# A nanobody against the strands of a BsuPI domain

A leucine stands out from a β-strand of the target, an intracellular proteinase inhibitor BsuPI domain-containing protein, forming a hydrophobic knob with aspartates nearby. The nanobody variants compared here are modelled against this surface. Every structure and binding outcome below is a computational prediction, not a measurement.

Target sequence: MALVGTLDLLTNPDRVSFAFTVENDGDEPVTLSFRDARTADFVVLDGEDERWRWSDEKVFAQMLRSTELVPGDAVTYDGEWSEPEPGTYTAVAILEAEELDCEARAAFSV

Starting nanobody: EVQLVESGGGLVQPGRSLTLSCAASGFTGPIRLAGWYRQAPGKQRELVAAILLDRTYYADSVKGRFTISRDNAKNSIYLQMNSLRPEDTALYYCAANSPGSSGNPQYWGQGTQVTVSS

Co-folded model of the target and the binder:
């Protein structure tokens, strides 16, 4: 079982857009299980300091849900950082599935 | 080796249209991030339009006038520019990431000049 994460991002002066793709690079189906509507999160780091987190301003419904990824399938989660302060940062995308870890990182500047 | 080659620039009158094309080669899989940037003399390079996976983004100054698209079979990215104005005058660059890469665009073309003048 192998989940591979890729973080793509697009910067412009008034926002940074994130796309986090989670792919099943293994040879067996994988079930992604979630405790609530949080499926992914996005964090912007200035060095080791958390500058911004996508989930901080969100309210998530309490519901159990699951998604199956067969080998070769992928799912993409989106996020956006509005009005970013100029600087050089690391973005971290995090899958919030139970019992499975997947994350991706990308350096960027605004 | 990845290469991006722009074409379609030129001199046009205000209010007219141009289509820019970007031919991509050397990628080993689908292009995930591709876009058009522009740089006018004395200004910083700025994003004009981009495709990130299946999403499109536009600078406010071009929304409603410019349309980005792509043809994955030809590995080509297009910018349709309508209602051109003198302030659209700039060197236009195609930019992209390789498959599996992250962050700001890593590959850039040499640019194609667009000049909008009476």
């Amino acid at each position: 079982m192998a989940l591979v994460g890729t973080l793509d991002l697009l910067t412009n002066p008034d926002r940074v857009s994130f796309a986090f793709t989670v792919e099943n690079d293994g040879d067996e189906p994988v079930t992604l299980s979630f405790r609530d509507a949080r499926t992914a999160d996005f964090v912007v780091l200035d060095g080791e300091d958390e500058r911004w987190r996508w989930s901080d301003e969100k309210v998530f419904a309490q519901m159990l849900r699951s998604t199956e990824l067969v080998p070769g399938d992928a799912v993409t989660y989106d996020g956006e950082w509005s009005e970013p302060e100029p600087g050089t940062y690391t973005a971290v995308a995090i899958l919030e599935a139970e019992e499975l870890d997947c994350e991706a990182r990308a350096a960027f500047s605004v | 080796e990845v290469q991006l080659v722009e074409s379609g620039g030129g001199l046009v009158q205000p209010g007219r249209s141009l289509t820019l094309s970007c031919a991509a080669s050397g990628f080993t899989g689908p292009i995930r991030l591709a876009g058009w940037y522009r740089q006018a003399p004395g200004k910083q390079r700025e994003l004009v339009a981009a495709i990130l996976l299946d999403r499109t983004y536009y600078a406010d100054s071009v929304k409603g006038r410019f349309t980005i698209s792509r043809d994955n079979a030809k590995n080509s990215i297009y910018l349709q520019m309508n209602s051109l104005r003198p302030e659209d005058t700039a060197l236009y660059y195609c930019a992209a990431n390789s498959p599996g890469s992250s962050g700001n665009p890593q590959y850039w073309g040499q640019g194609t000049q667009v000049t909008v003048s009476s």

Residues are numbered sequentially along each chain, not by an antibody scheme. The knob is target Leu10, covered at the start by binder Leu47, Ala50 and Tyr57. Binder Arg32 and Arg55 form salt bridges with target Asp8 and Asp78, respectively. Each design is made from, and compared with, the best so far, called the current lead.

Design 1. With p.Leu52Lys in CDR2, the nanobody is predicted to bind far worse. The original leucine rests against target Asp8 and Ala19, whereas the lysine variant cannot be placed reliably. Although lysine might seem a natural partner for aspartate, this spot probably suits a shorter, nonpolar side chain.

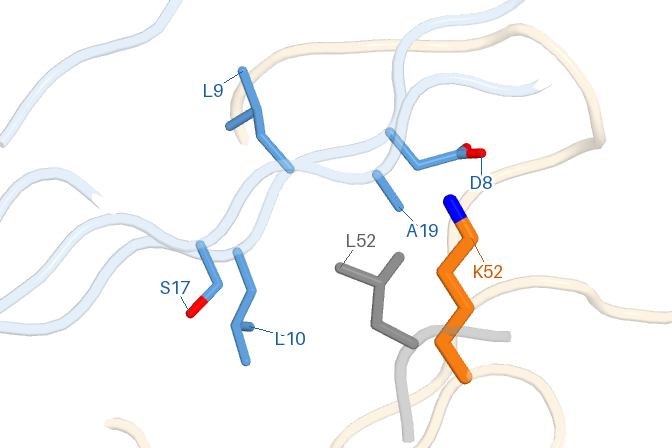
Mutation p.Leu52Lys, laid onto the earlier pose, with the old side chain gray, the new one orange, and target residues including Asp8 and Ala19 blue. The close-ups each come from a single predicted structure, whose polar contacts are dashed; the discussion ignores those that don't recur across predictions.

Design 2. The CDR3 mutations p.Ser101Val and p.Asn104Asp lower computed binding. Binder Asn104 hydrogen-bonds to target Thr11 and the backbone of Ser109, but aspartate only grazes them, perhaps because it lacks the amide's hydrogen-bond donor. Val101 finds no lasting partner, and binder Arg32 loses its packing against target Thr6. Either mutation could be responsible.

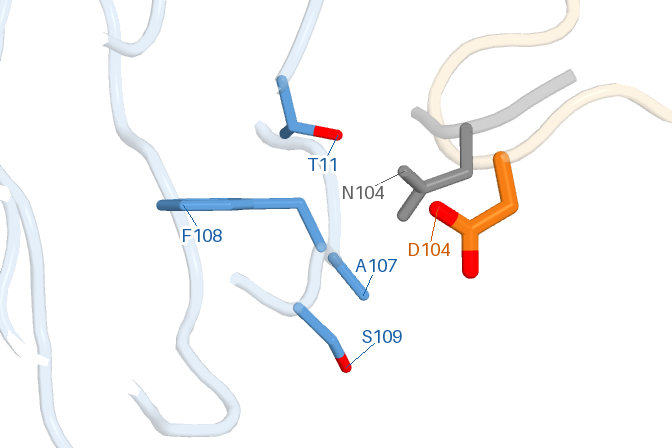
Mutation p.Asn104Asp beside target Thr11, Phe108 and Ser109.

Design 3. When CDR1 carries p.Leu33Arg, the modelled interface deteriorates. The leucine only brushes target Leu9 and Leu10, while the arginine reaches Asp8 and forms a salt bridge. However, binder Arg32 loses its own bridge to Asp8 and its packing against Thr6. The adjacent arginines appear to compete for one carboxylate, and the starting nanobody remains the current lead.

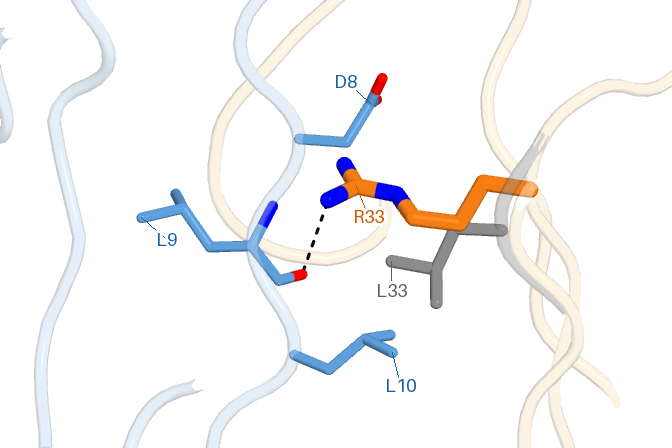
Mutation p.Leu33Arg with target Asp8, Leu9 and Leu10.

Design 4. Combining p.Pro99Ser and p.Asn104Leu in CDR3 raises computed binding. Position 99 has no persistent target contact either way, and Leu104 trades the asparagine's hydrogen bonds for a glancing touch on target Thr11, so local contacts do not explain the gain. The pose shifts: binder Gly100 pairs backbone to backbone with target Leu9, the Tyr58 backbone bonds to target Arg15, and Leu53 meets target Asp8, while some earlier contacts with target Thr6, Leu7 and Ala19 lapse. Removing proline may let the loop settle differently, but neither mutation is tested alone. Both are carried forward.

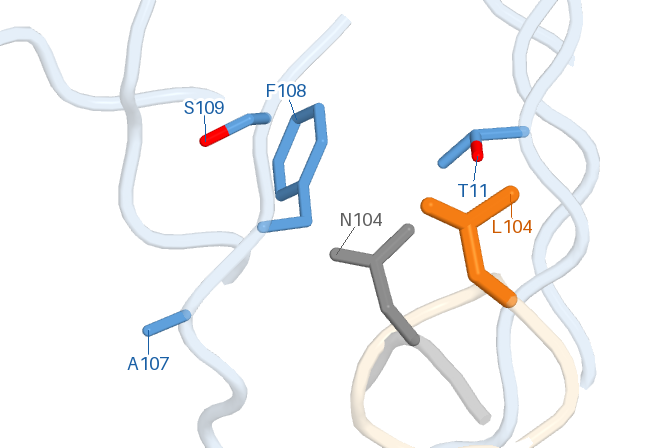
Mutation p.Asn104Leu near target Thr11 and Ala107 to Ser109.

Design 5. A single CDR3 mutation, p.Pro105Phe, improves the modelled interface. The proline makes no sustained contact, whereas the phenylalanine lies against target Leu10, plausibly shielding more of it from water. The pose shifts again, bringing binder Arg32 to target Thr6 and Thr21 and binder Leu33 to Asp8, at the cost of some packing by binder Leu52, Leu53 and Arg55. This design becomes the current lead.

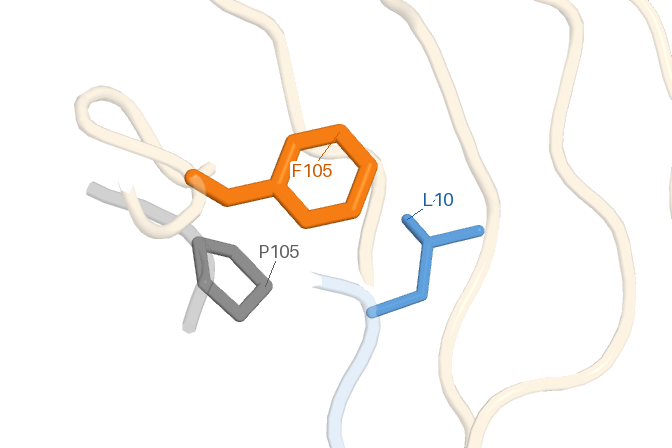
Mutation p.Pro105Phe and target Leu10.

Design 6. Pairing p.Arg55Tyr in CDR2 with p.Leu104Asn in CDR3 sends computed binding sharply down. In the current lead, Arg55 forms a salt bridge with target Asp78, lies along Thr76 and hydrogen-bonds to its backbone, while Leu104 now nestles against target Leu9 and Phe108. The variant has no dependable pose, and this design alone cannot show which replacement matters.

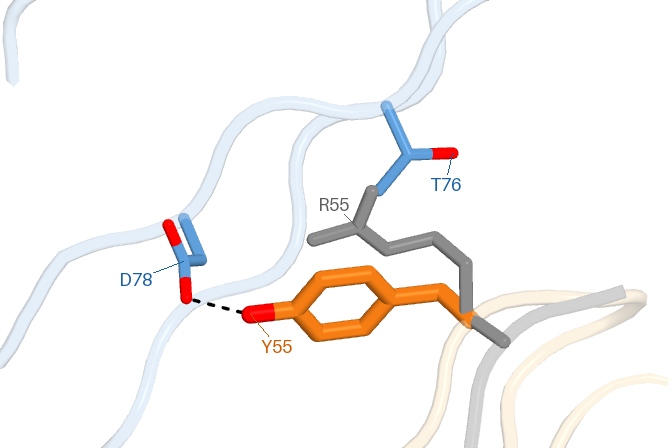
Mutation p.Arg55Tyr beside target Thr76 and Asp78.

Design 7. The variant bearing p.Leu33Ile in CDR1 and p.Arg55Met in CDR2 is predicted to bind much worse. Its placement is too uncertain for contacts to be read. Methionine keeps much of arginine's length but has no charge to offer target Asp78. Isoleucine, branched closer to the backbone, may also fit poorly where Leu33 touches target Asp8 and Leu10.

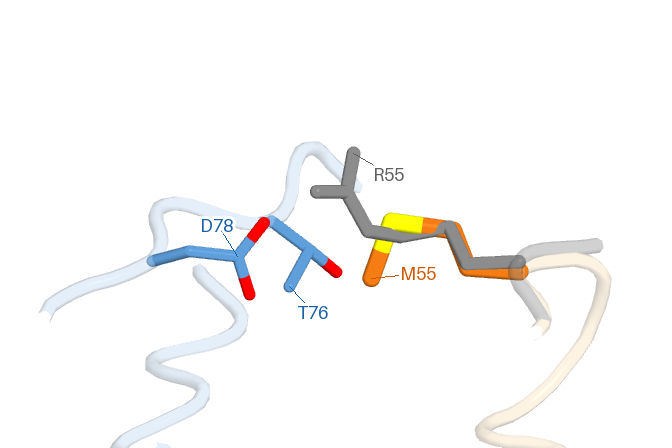
Mutation p.Arg55Met, superimposed on the earlier pose, with target Thr76 and Asp78.

Design 8. With p.Arg55Tyr alone, computed binding falls steeply. No trustworthy pose emerges, so this mutation suffices to account for the loss in design 6. Tyrosine can donate a hydrogen bond but cannot form a salt bridge, which suggests that the patch at target Thr76 and Asp78 needs arginine's charged, far-reaching tip.

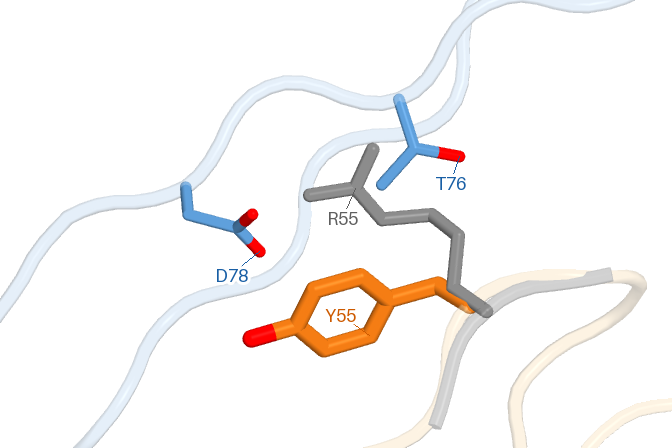
Mutation p.Arg55Tyr, laid onto the earlier pose, near target Thr76 and Asp78.

Design 9. Under p.Leu33Asn in CDR1 and p.Gly103Tyr in CDR3, the modelled interface deteriorates severely. Gly103 in the current lead makes backbone hydrogen bonds with the backbones of target Leu7 and Leu9, a close approach that may leave no room for a ring. Asparagine also puts a polar group where Leu33 meets target Leu10. The variant is not reliably positioned, and the two effects cannot be separated.

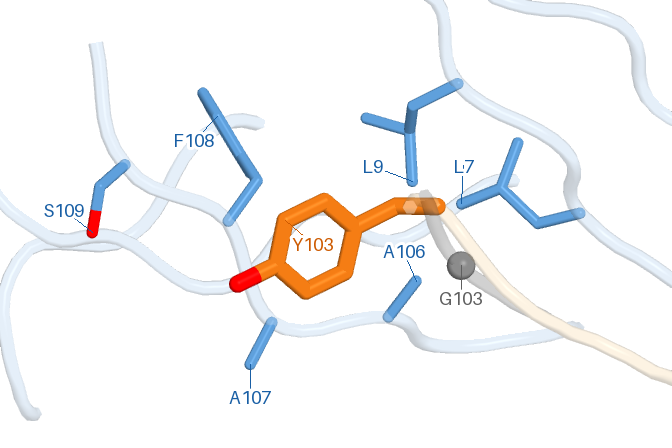
Mutation p.Gly103Tyr among target Leu7, Leu9 and Ala106 to Ser109.

Design 10. Mutations p.Tyr57Ser in CDR2 and p.Gly103Leu in CDR3 bring a large drop in computed binding. Binder Tyr57 both covers target Leu10 and hydrogen-bonds to Asp78, and serine is probably too short to span them. Leucine may meanwhile obstruct the backbone pairing at binder position 103. Without a credible pose, both remain inferences.

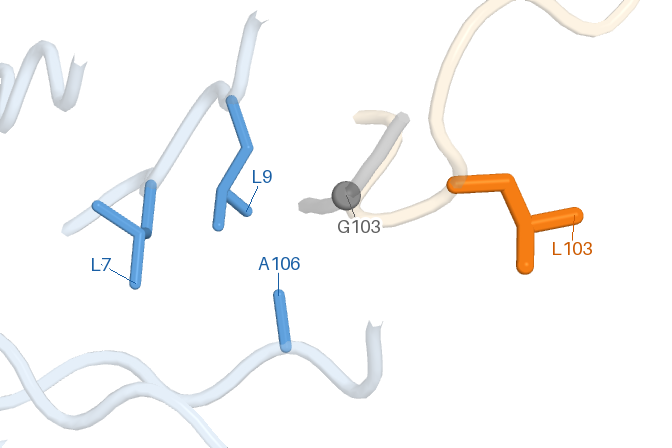
Mutation p.Gly103Leu with target Leu7, Leu9 and Ala106.

Design 11. A nanobody with p.Leu52Ser in CDR2 and p.Gly103Ile in CDR3 is predicted to bind far worse. Its orientation on the target is unresolved. Serine offers little of the surface that Leu52 sets against target Asp8, and β-branched isoleucine may forbid the backbone shape that brings Gly103 to target Leu7 and Leu9.

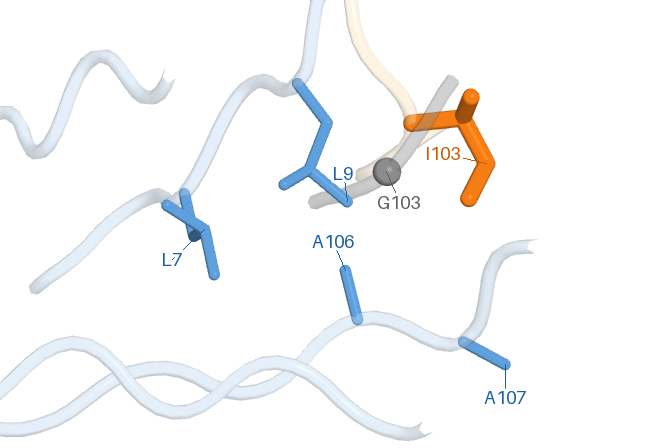
Mutation p.Gly103Ile near target Leu7, Leu9, Ala106 and Ala107.

Design 12. Introducing p.Tyr57Met in CDR2 with p.Gly103Phe in CDR3 greatly reduces computed binding. Again no pose is dependable. Methionine is hydrophobic but lacks the hydroxyl that Tyr57 offers target Asp78. Every bulky replacement of binder Gly103 fares similarly, which is consistent with crowding, although each comes with a second mutation at a contacting position.

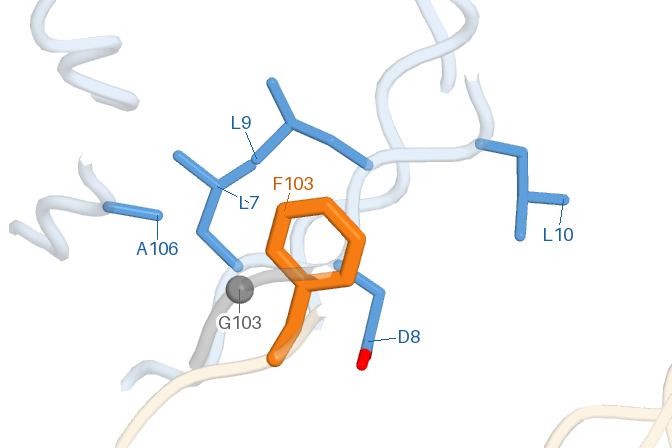
Mutation p.Gly103Phe alongside target Leu7 to Leu10 and Ala106.

Design 13. With p.Arg32Tyr in CDR1 and p.Leu52His in CDR2, the modelled interface becomes much poorer. Both original residues engage target Asp8, Leu52 by packing and Arg32 by a salt bridge, with further arginine contacts to Thr6 and Thr21. The variant cannot be placed with confidence. Loss of the charge pair is a plausible cause, as is the poor fit of rigid rings.

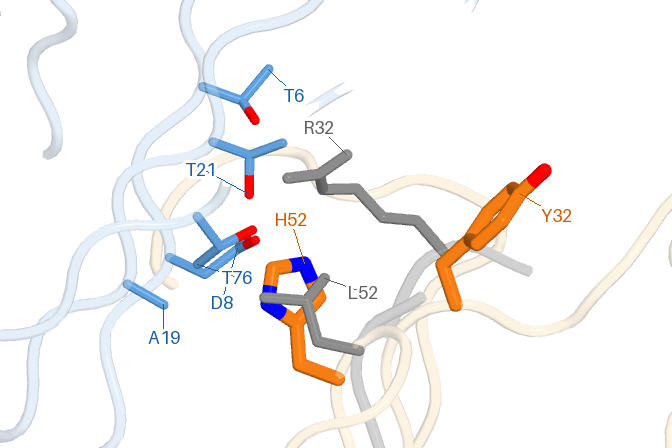
Mutations p.Arg32Tyr and p.Leu52His with target Thr6, Asp8, Ala19 and Thr21.

Design 14. The CDR3 pair p.Ser102Ile and p.Leu104Ile leaves computed binding about the same. Binder Ser102 bonds to the backbone of target Leu7 and Leu104 sits against target Leu9 and Phe108, whereas both isoleucines merely skim the surface. Binder Ser101 now hydrogen-bonds to the Leu7 backbone, which may offset these losses and others, including the bond from Arg32 to target Thr21. Design 5 remains the current lead.

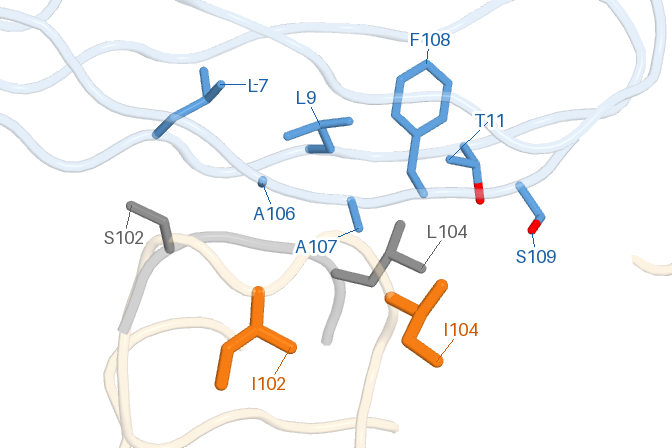
Mutations p.Ser102Ile and p.Leu104Ile facing target Leu7, Leu9, Thr11 and Ala106 to Ser109.

Design 15. When p.Ala50Leu in CDR2 accompanies p.Leu104Tyr in CDR3, computed binding goes far down. Both enlarge side chains already in contact, Ala50 with target Leu10 and Leu104 with target Leu9 and Phe108. Overfilling either site could hold the surfaces apart, but there is no reliable pose to confirm this.

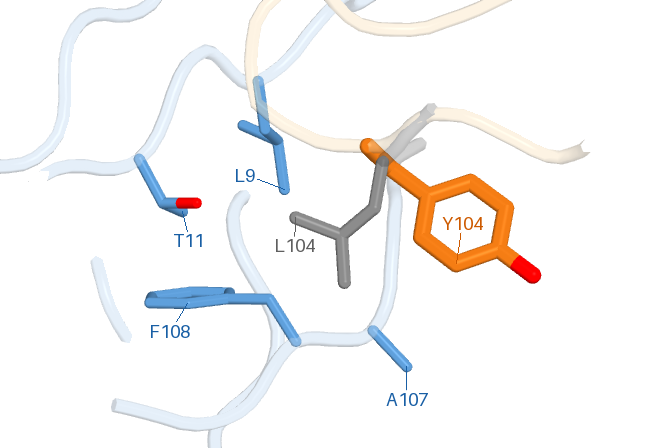
Mutation p.Leu104Tyr, overlaid on the earlier pose, with target Leu9, Thr11, Ala107 and Phe108.

Design 16. The CDR3 mutations p.Ser102Asp and p.Leu104Met give a design predicted to bind much worse. Asp102 loses the serine's bond to target Leu7 and lies loosely near Leu9, Ala107 and Phe108, nonpolar company that probably suits a carboxylate poorly. Met104 holds no stable contact. The pose shifts, and new packing by binder Leu52 and Arg55 apparently fails to compensate for losses that include the bond from binder Tyr37 to the target Thr11 backbone.

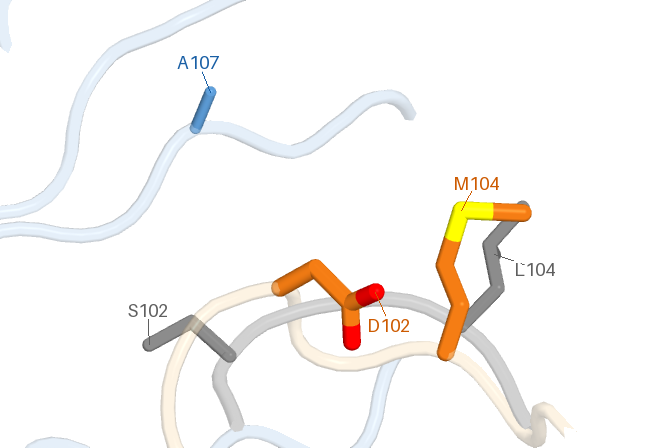
Mutations p.Ser102Asp and p.Leu104Met near target Ala107, with the old binder laid onto the new pose.

Design 17. With p.Gly29Ser in CDR1 and p.Leu104Asn in CDR3, the modelled interface improves. Asn104 gives up the leucine's contact with target Leu9 but stays against Phe108 and adds a hydrogen bond to the Ser109 backbone. Binder Ser101 bonds to the target Leu7 backbone, and Arg32 packs against target Asp8 while releasing Thr21. Binder Leu33 and Tyr57 lose some packing. Position 29 has no regular target contact before or after, though an indirect effect is possible. The contrast with design 4 may reflect the accompanying mutations or the altered pose. Both mutations are kept.

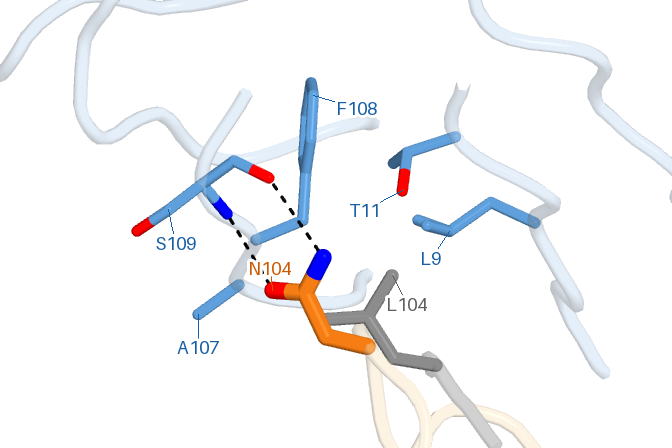
Mutation p.Leu104Asn with target Leu9, Thr11, Phe108 and Ser109.

Design 17 is the best overall, with a confidently modelled interface, and is predicted to bind far better than the starting nanobody. It differs from the start by p.Gly29Ser, p.Pro99Ser and p.Pro105Phe, position 104 having returned to asparagine.

Final nanobody: EVQLVESGGGLVQPGRSLTLSCAASGFTSPIRLAGWYRQAPGKQRELVAAILLDRTYYADSVKGRFTISRDNAKNSIYLQMNSLRPEDTALYYCAANSSGSSGNFQYWGQGTQVTVSS

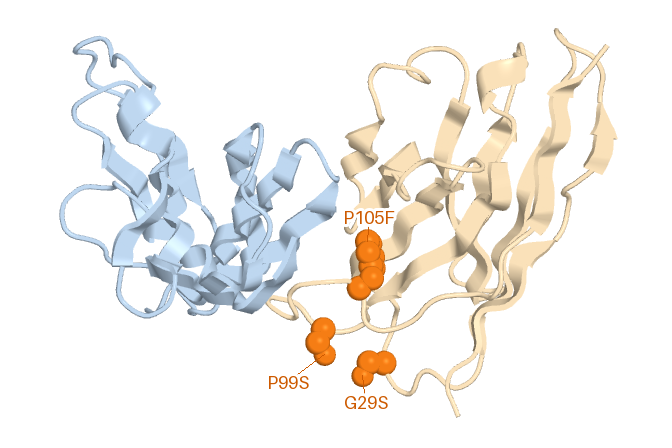
The final complex, with the target pale blue, the binder pale orange and side chains that differ from the start as orange spheres.

The predictions favor a hydrophobic enclosure for target Leu10, built from binder Leu33, Leu47, a small Ala50, and aromatic Tyr57 and Phe105. Of these, Phe105 has its benefit shown by a single mutation. Around this core they favor one arginine for each aspartate: binder Arg32 for target Asp8, with nonpolar Leu52 alongside, and binder Arg55 for target Asp78, supported by the Tyr57 hydroxyl.

They also favor hydrogen bonds to the target's backbone, from binder Ser101 to Leu7, Tyr37 to Thr11 and Asn104 to Ser109. Binder position 104 accepts a medium-sized neutral side chain, with asparagine, leucine and isoleucine each tolerated in some setting. Position 103 seems safest as glycine, although its earlier backbone pairing is not among the final contacts.

The clearest things to avoid in the binder are lysine at 52, a competing arginine at 33 and tyrosine in place of Arg55. On the weaker evidence of paired mutations, the predictions also disfavor added bulk at 50 or 103, acidic residues at 102 or 104, and the loss of Arg32 or Tyr57.